# Shaping a minibinder against an AcrR-family regulator

A helical tyrosine, offering both an aromatic face and a hydrogen-bonding hydroxyl, marked this site on an AcrR-family DNA-binding transcriptional regulator from Alphaproteobacteria. All structures and binding effects described here were inferred by computation, not observed.

Target sequence: MGRLSTIRDETVFAAAGAQLASEGAVTLQGLVAATGISIGSLYHRYGSREGLLAQAWIDAVSTFQDRFLAALAAGDEEAGLQAALATPRFCREQRDRAIILCCCRQVDFIAPATPPANLQTVRTINDKVAAALQAHAGKSGHSLAACRMGMVAFPLGAVRLYLPGQAVPEDVDDYVEAGFRAAMNADTGARS

Starting binder sequence: SRRIERNPNDDDDDLMDKFYRYMKEYGDPEMDIAYMMDLLDDALNADEDDREDAIQELRDYIREYAGQLSEEDIDDLIDYLREHLRRR

Predicted structure:
Amino acid sequence: MGRLSTIRDETVFAAAGAQLASEGAVTLQGLVAATGISIGSLYHRYGSREGLLAQAWIDAVSTFQDRFLAALAAGDEEAGLQAALATPRFCREQRDRAIILCCCRQVDFIAPATPPANLQTVRTINDKVAAALQAHAGKSGHSLAACRMGMVAFPLGAVRLYLPGQAVPEDVDDYVEAGFRAAMNADTGARS
Amino acid sequence: SRRIERNPNDDDDDLMDKFYRYMKEYGDPEMDIAYMMDLLDDALNADEDDREDAIQELRDYIREYAGQLSEEDIDDLIDYLREHLRRR
């Protein structure tokens, strides 16, 4: 009872992301060294290194997607722009999760040995965002390609200029907006 | 026989995963498996002078919560740990 760690899951996941970003691999002994959590506690919570890594990935992706979808749903005439801005805002507010998403690869977290329940979650994890982008493209009259470019790809590129070594500056949001407007304007509508 | 699969390329994390899965499958379900894993970690990190005591403490705990495991099964598991320690 009193032997259970008070170290939060997000602290363990942040250490895993940091090790991957800096060293290219995660070891449980390295997580113990970085966080002070015991080996027994890691197995109690996550079941394996592969389970830990899968849960870290799912946590980062789902947390970002909740922000992206909320911004898209709350935005009126500027819903696409608000979704585009979700990325730099997320990277400032949730830097540790942003490092996992922006500075690591999915294959570093998800592998054939990943527990089946986690693999099932990952298999469908992007379905809601994909559907929301398609719906937005239809509503806005822009092609899906333009929406993906302006709302996803350009914002991601902008934040990767800074992470993991630096915080994403506030003025990045002006460049994200400019790129979003450019993607929408480049989509002439005659092709959509 | 419930022999553990040995790979000469197993690192410490591989060994820990194998111990965990093996004891989840065959050990007493009332075992504090997190505590057993901490004893294993102690053995992996023990100085040479303390190593045998750490291994014996782990062995004694596994025997107390052996579940389906025979003495031969436990010996095989501990032999795997000893072989691993010799190689690294």

The 88-residue binder met that tyrosine, target Tyr43, with two helices. Its first helix also reached target Leu28 and Arg49, while its second lay along target Gln29, Ile39 and Gly40. Each design added binder mutations to the parent, the best design up to that point.

## The first helix and target Tyr43

D17G removed a side chain that rested against target Tyr43 and hydrogen-bonded to it, close to the like-charged target Glu50. The mutation was predicted to impair binding. Glycine only grazed the tyrosine, and binder Met16 lost target Leu28. In this parent, the lost contacts probably outweighed any relief from charge repulsion.

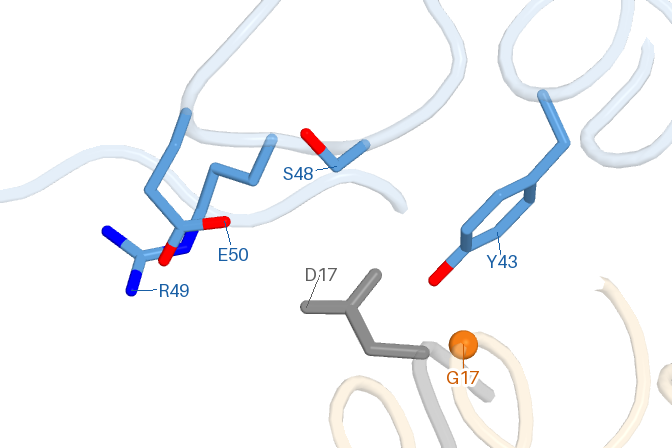
D17G, with the old side chain in gray, the new residue in orange, and target Tyr43, Arg49 and Glu50 in blue. In every panel, a dashed line is a polar contact in that particular model; a bond that most other predictions lack is treated as absent in the text.

The next design combined D17E with Y20W, where the binder's tyrosine lay against target Tyr43 and Gly47, and L44K, where leucine brushed target Gln29. Together they were predicted to impair binding severely. No reliable bound arrangement emerged, leaving the cause unresolved.

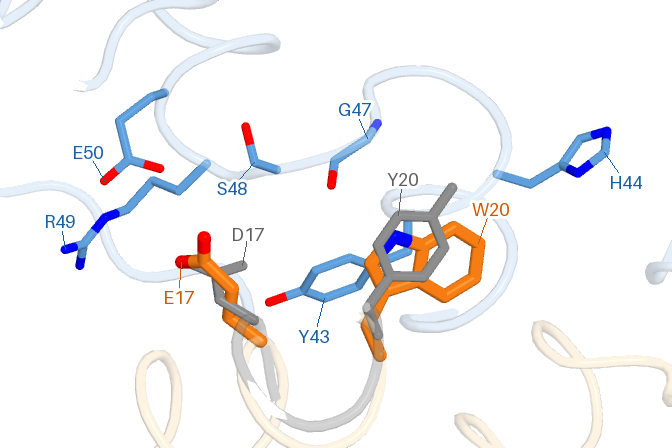
D17E and Y20W beside target Tyr43, Gly47 and Glu50.

M16E, paired with D17G, replaced a methionine nestled among target Leu28, Ile39 and Tyr43. Predicted binding was greatly impaired, and the binder could not be placed with confidence. Burying a carboxylate among those largely nonpolar groups may have added to the cost of D17G.

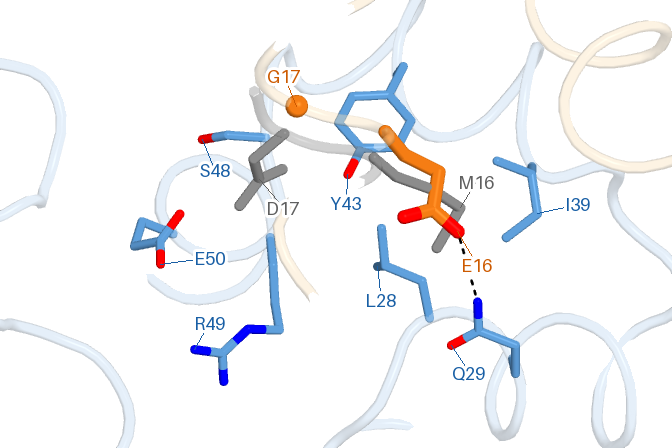
M16E and D17G near target Leu28, Ile39 and Tyr43.

D13L and D38Y replaced two aspartates. Binder Asp13 touched target Thr27, hydrogen-bonded to the target backbone at Leu28 and formed a salt bridge with target Arg49; binder Asp38 similarly engaged the target's Gly40 backbone and Arg3. The pair was predicted to impair binding sharply. The complex became uncertain, plausibly because neither replacement could reproduce a carboxylate's interactions.

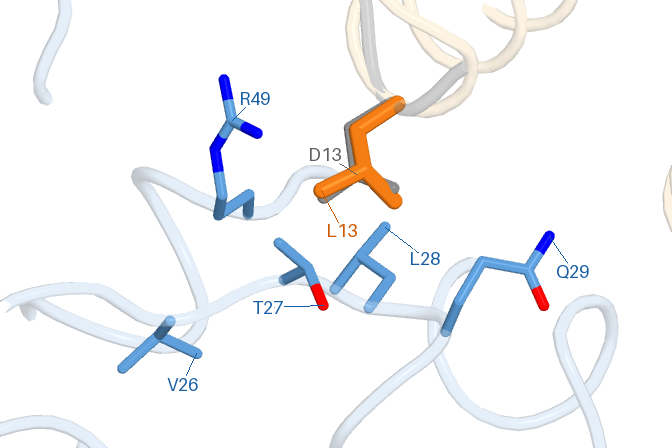
D13L, laid onto the parent's pose, near target Thr27, Leu28 and Arg49.

## The rim at target Arg49 and Gln29

D11N neutralized a loop residue that skimmed target Arg49. Predicted binding was essentially unchanged, and the parent was kept. Asparagine found no lasting partner, and some packing by binder Asp13 and Met16 disappeared, but the charge here seemed dispensable.

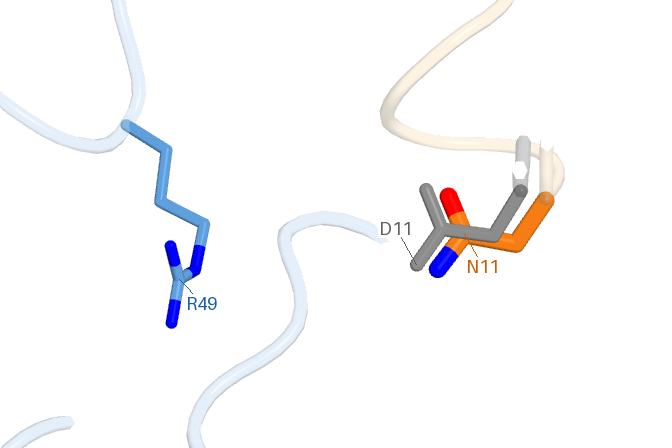
D11N beside target Arg49.

On the second helix, N45H replaced an asparagine that scarcely reached target Gln29. This was predicted to impair binding. Histidine did settle against that glutamine, so the contacts did not explain the loss.

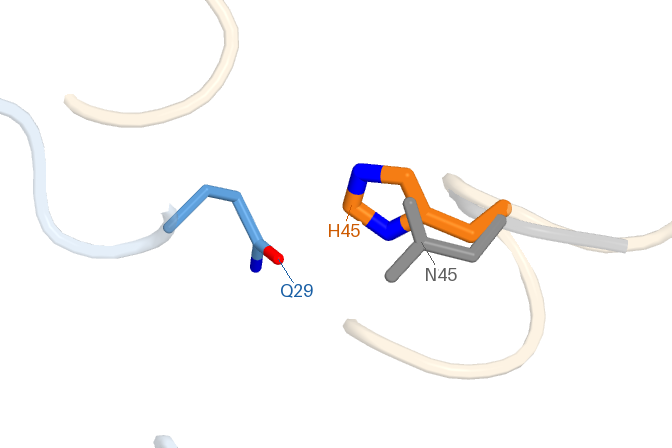
N45H beside target Gln29.

## The surface around target Ile39

D41F exchanged an aspartate that hydrogen-bonded to target Gln29 and touched target Ile39. It was predicted to improve binding, and this design became the parent. The ring lay across target Gln29, Val32 and Ile39, while binder Asp12 picked up a hydrogen bond to the glutamine. Covering nonpolar surface probably more than repaid two losses: binder Met16's contact with target Leu28, and binder Asp38's salt bridge to target Arg3.

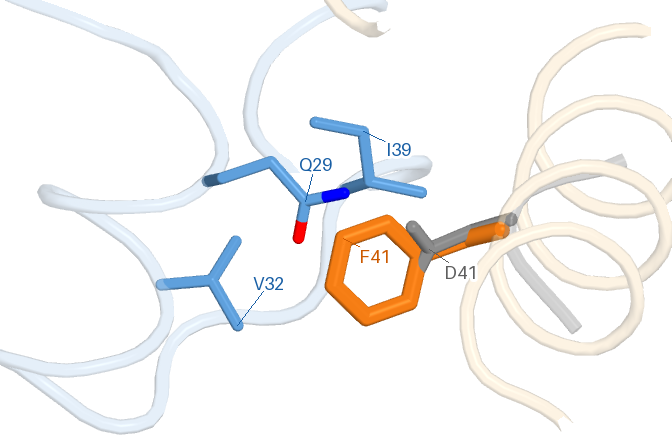
D41F with target Gln29, Val32 and Ile39.

D17R, Y20H and F41N altered two binder partners of target Tyr43 along with the newly placed ring. Modelled binding was heavily impaired. Arginine made no stable contact, histidine kept only target Tyr43, and asparagine kept only target Ile39. Binder Asp13 also lost its bond to the target backbone. Reduced packing likely contributed, although the mutations could not be separated.

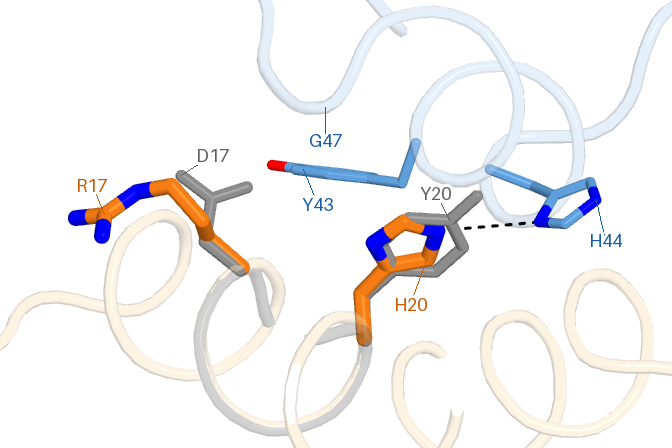
D17R and Y20H near target Tyr43, His44 and Gly47, with the parent laid onto the new pose.

M16Q put an amide where methionine touched target Ile39 and Tyr43. Computed binding held about level, so methionine stayed. Glutamine preserved both contacts and hydrogen-bonded to target Gln29, but binder Asp12 lost its own bond to that residue, suggesting an even trade.

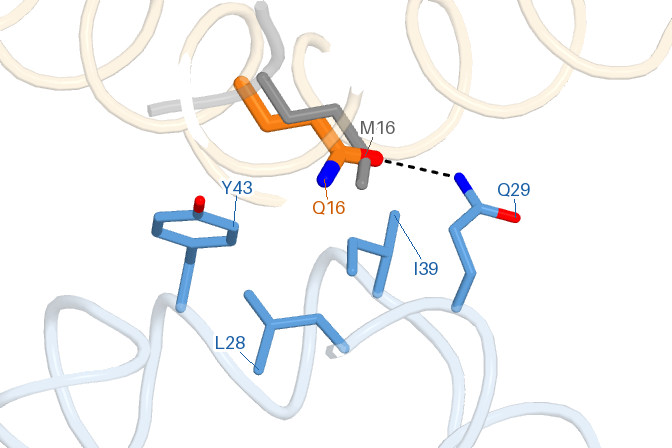
M16Q among target Leu28, Gln29, Ile39 and Tyr43.

## The flanks at target Glu50 and Gly40

D17G was then combined with R21A. The aspartate hydrogen-bonded to target Tyr43 near target Glu50, with which the arginine formed a salt bridge. The pair was predicted to improve binding, and both mutations were carried forward. Glycine retained a backbone hydrogen bond to the tyrosine, alanine had no steady partner, and binder Met16 regained target Leu28.

Trimming both side chains may have let the helix sit more comfortably. Since D17G alone had hurt the starting design, its effect apparently depended on context, whether R21A, the inherited Phe41 or both.

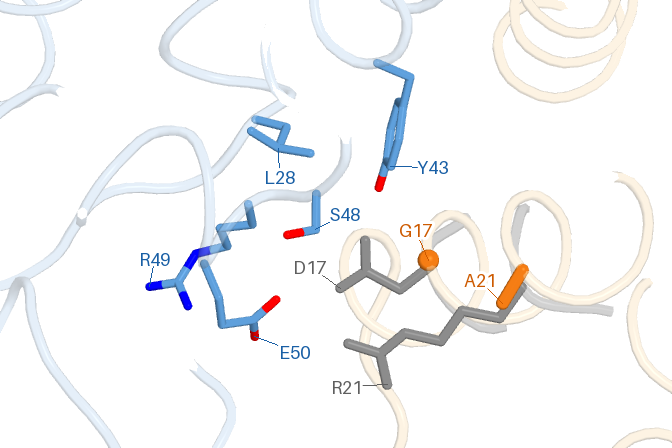
D17G and R21A near target Leu28, Tyr43 and Glu50.

A34G and D38I changed two binder neighbors of target Gly40: an alanine that rested on it and an aspartate bonded to its backbone. They were predicted to impair binding strongly. Both replacements made only glancing contact, and binder Asp12 lost its bond to target Gln29. New salt bridges from binder Asp11 and Asp14 to target Arg49 did not compensate, suggesting that close fit at the target's glycine mattered more.

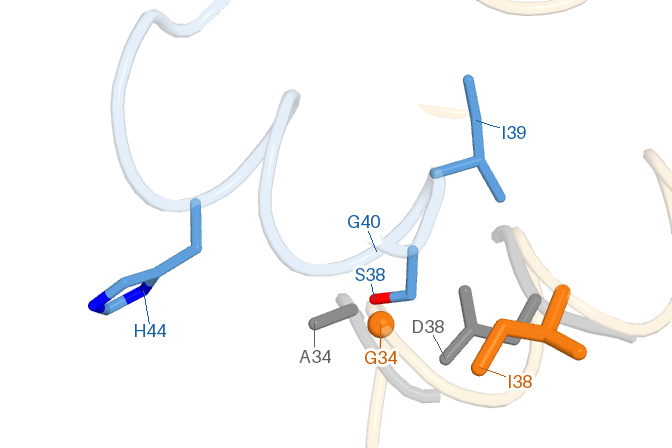
D38I and A34G beside target Ser38, Ile39 and Gly40.

## The center between target Ile39 and Tyr43

R2P, M16L and I33H came together, and of the original residues only methionine had steady target contacts, at Leu28, Ile39 and Tyr43. Predicted binding improved, and all three entered the parent. Leucine kept target Ile39 and Tyr43, while proline and histidine remained unengaged. The contacts offered no clear explanation, and no single mutation could be credited.

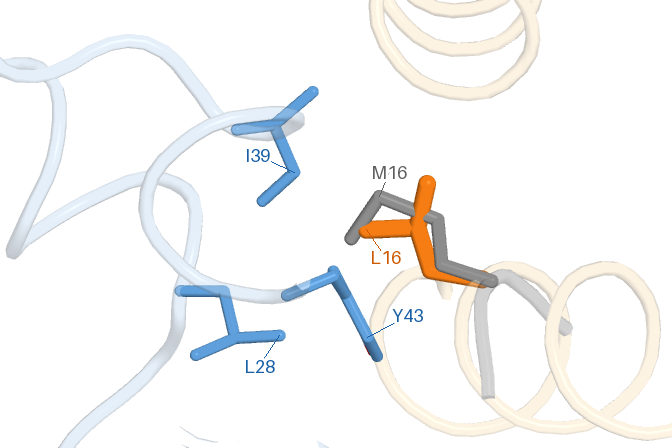
M16L among target Leu28, Ile39 and Tyr43.

G17R added a long, positive side chain where glycine bonded to target Tyr43 through its backbone. This single mutation was predicted to impair binding greatly. The backbone bond survived, but arginine formed no salt bridge with target Glu50, and binder Asp13 lost its packing against target Arg49. The added bulk may have disturbed the seating of the helix.

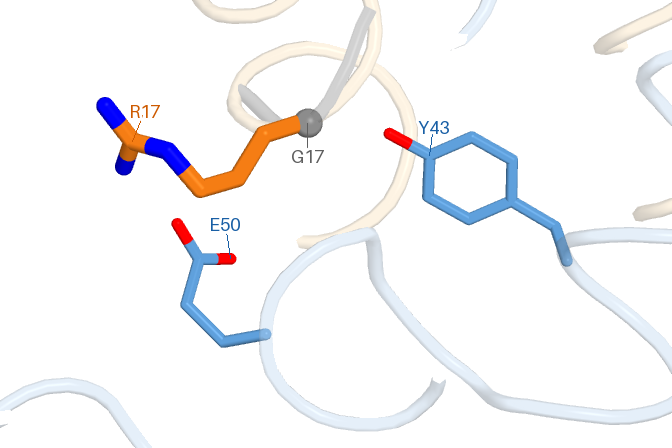
G17R beside target Tyr43 and Glu50.

Y20K and M37F replaced residues that leaned on target Tyr43 from different helices. Expected binding was severely impaired, with no dependable model of the complex. Removing one ring and introducing another in place of a flexible methionine could have spoiled the fit around the tyrosine.

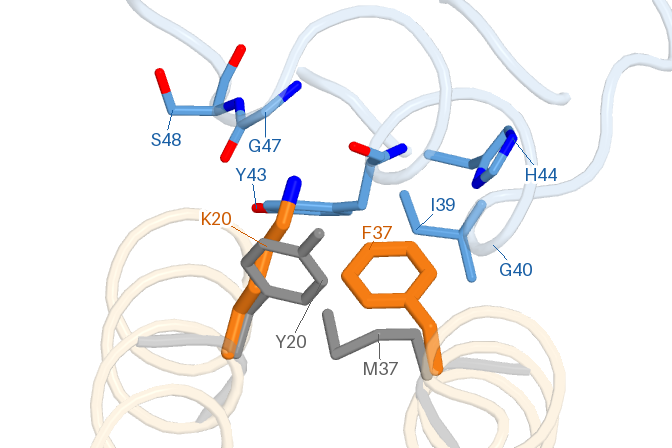
M37F and Y20K, laid onto the parent's pose, near target Ile39, Tyr43 and Gly47.

G17N, D38E and F41L changed the binder's partners for target Tyr43, the target backbone at Gly40, and the target patch around Val32, respectively. The combination was predicted to impair binding substantially. Asparagine added hydrogen bonds to target Tyr43, Arg49 and Glu50, but glutamate bonded to target Ser38 instead of Gly40, leucine missed target Val32, and binder Leu16 lost target Ile39. The extra polar contacts apparently could not replace the original fit.

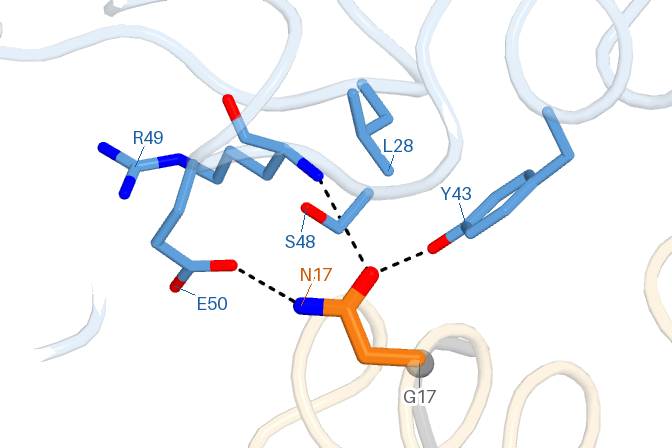
G17N near target Tyr43, Arg49 and Glu50.

## The first helix from target Gln29 to Tyr43

D12E lengthened the side chain that hydrogen-bonded to target Gln29. It left predicted binding about the same and was not retained. Glutamate only brushed the glutamine, implying that this bond contributed little.

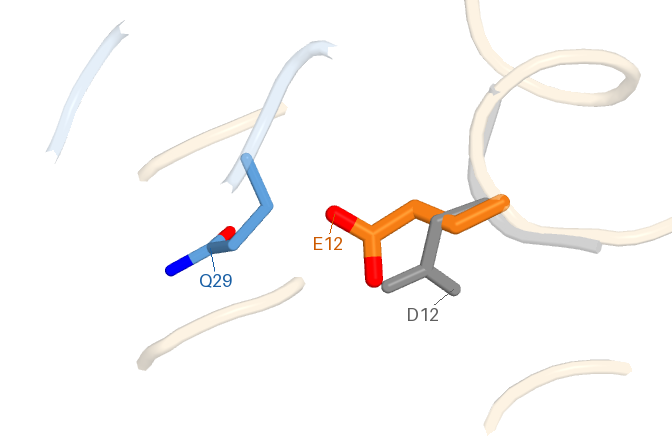
D12E beside target Gln29.

N9E altered a loop residue with no regular target contact, while L16Q and G17D changed the leucine against target Ile39 and Tyr43 and the glycine bonded to that tyrosine. Together they were predicted to impair binding sharply. The binder shifted: aspartate now bonded to the target backbone at Ile39 and Gly40, glutamine hardly engaged, and glutamate stayed free. Binder Asp12 and Asp13 lost their hydrogen bonds. Gln16 and Asp17 had coexisted harmlessly in an earlier binder, so the surrounding sequence probably mattered again.

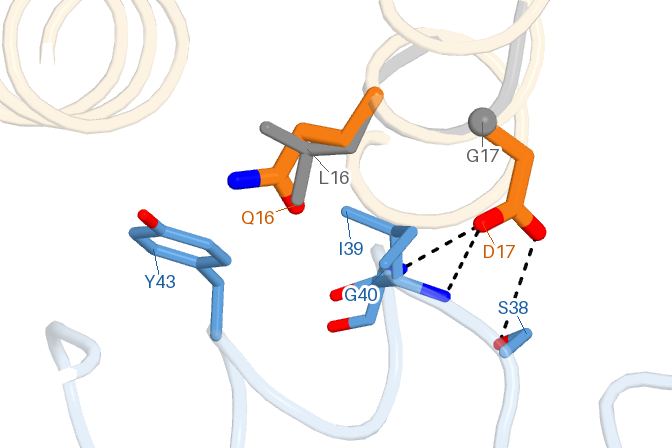
G17D and L16Q near target Ile39, Gly40 and Tyr43, with the parent laid onto the new pose.

L16D and D38T replaced that same leucine and the aspartate bonded to target Gly40. Predicted binding was greatly impaired. The new aspartate touched target Tyr43 but not Ile39, and threonine failed to keep the backbone bond. Binder Asp12 also lost its hydrogen bond, though binder Asp14 gained a salt bridge to target Arg49. Charge on a nonpolar surface and the missing backbone bond were both plausible costs.

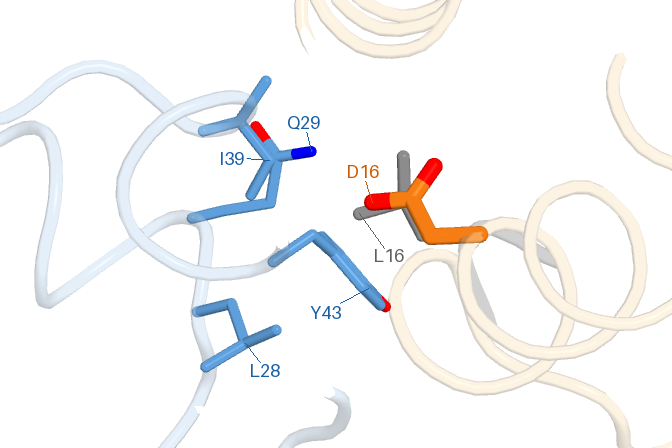
L16D among target Leu28, Ile39 and Tyr43.

## The interface as a whole

The best design carried R2P, M16L, D17G, R21A, I33H and D41F, which together were predicted to improve binding greatly over the start, in a confidently modelled complex.

Final binder sequence: SPRIERNPNDDDDDLLGKFYAYMKEYGDPEMDHAYMMDLLFDALNADEDDREDAIQELRDYIREYAGQLSEEDIDDLIDYLREHLRRR

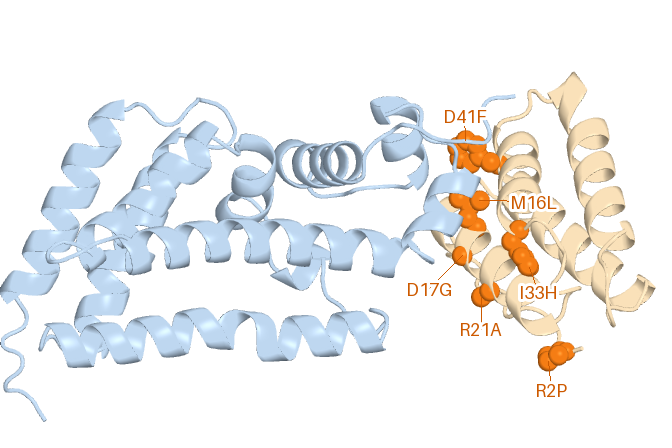
The whole final complex, with the target pale blue, the binder pale orange and side chains that differ from the start as orange spheres.

The predictions favored nonpolar cover for the target's Val32, Ile39 and Tyr43. The clearest evidence supported phenylalanine at binder position 41. Binder Leu16, Tyr20 and Met37 surrounded the target's tyrosine, with methionine or, in one parent, glutamine also serving at position 16. Glycine suited position 17 in the company of binder Ala21 and Phe41.

Around this center, the favored designs kept short carboxylates at binder positions 13 and 38 to bond with the target backbone, and a small alanine at 34 against target Gly40, although these positions were only varied alongside others. The predictions disfavored arginine at binder position 17, histidine at 45, and combinations that put an acid at 16 or replaced Tyr20. Extra salt bridges and hydrogen bonds did not rescue designs that had lost central packing or a backbone anchor.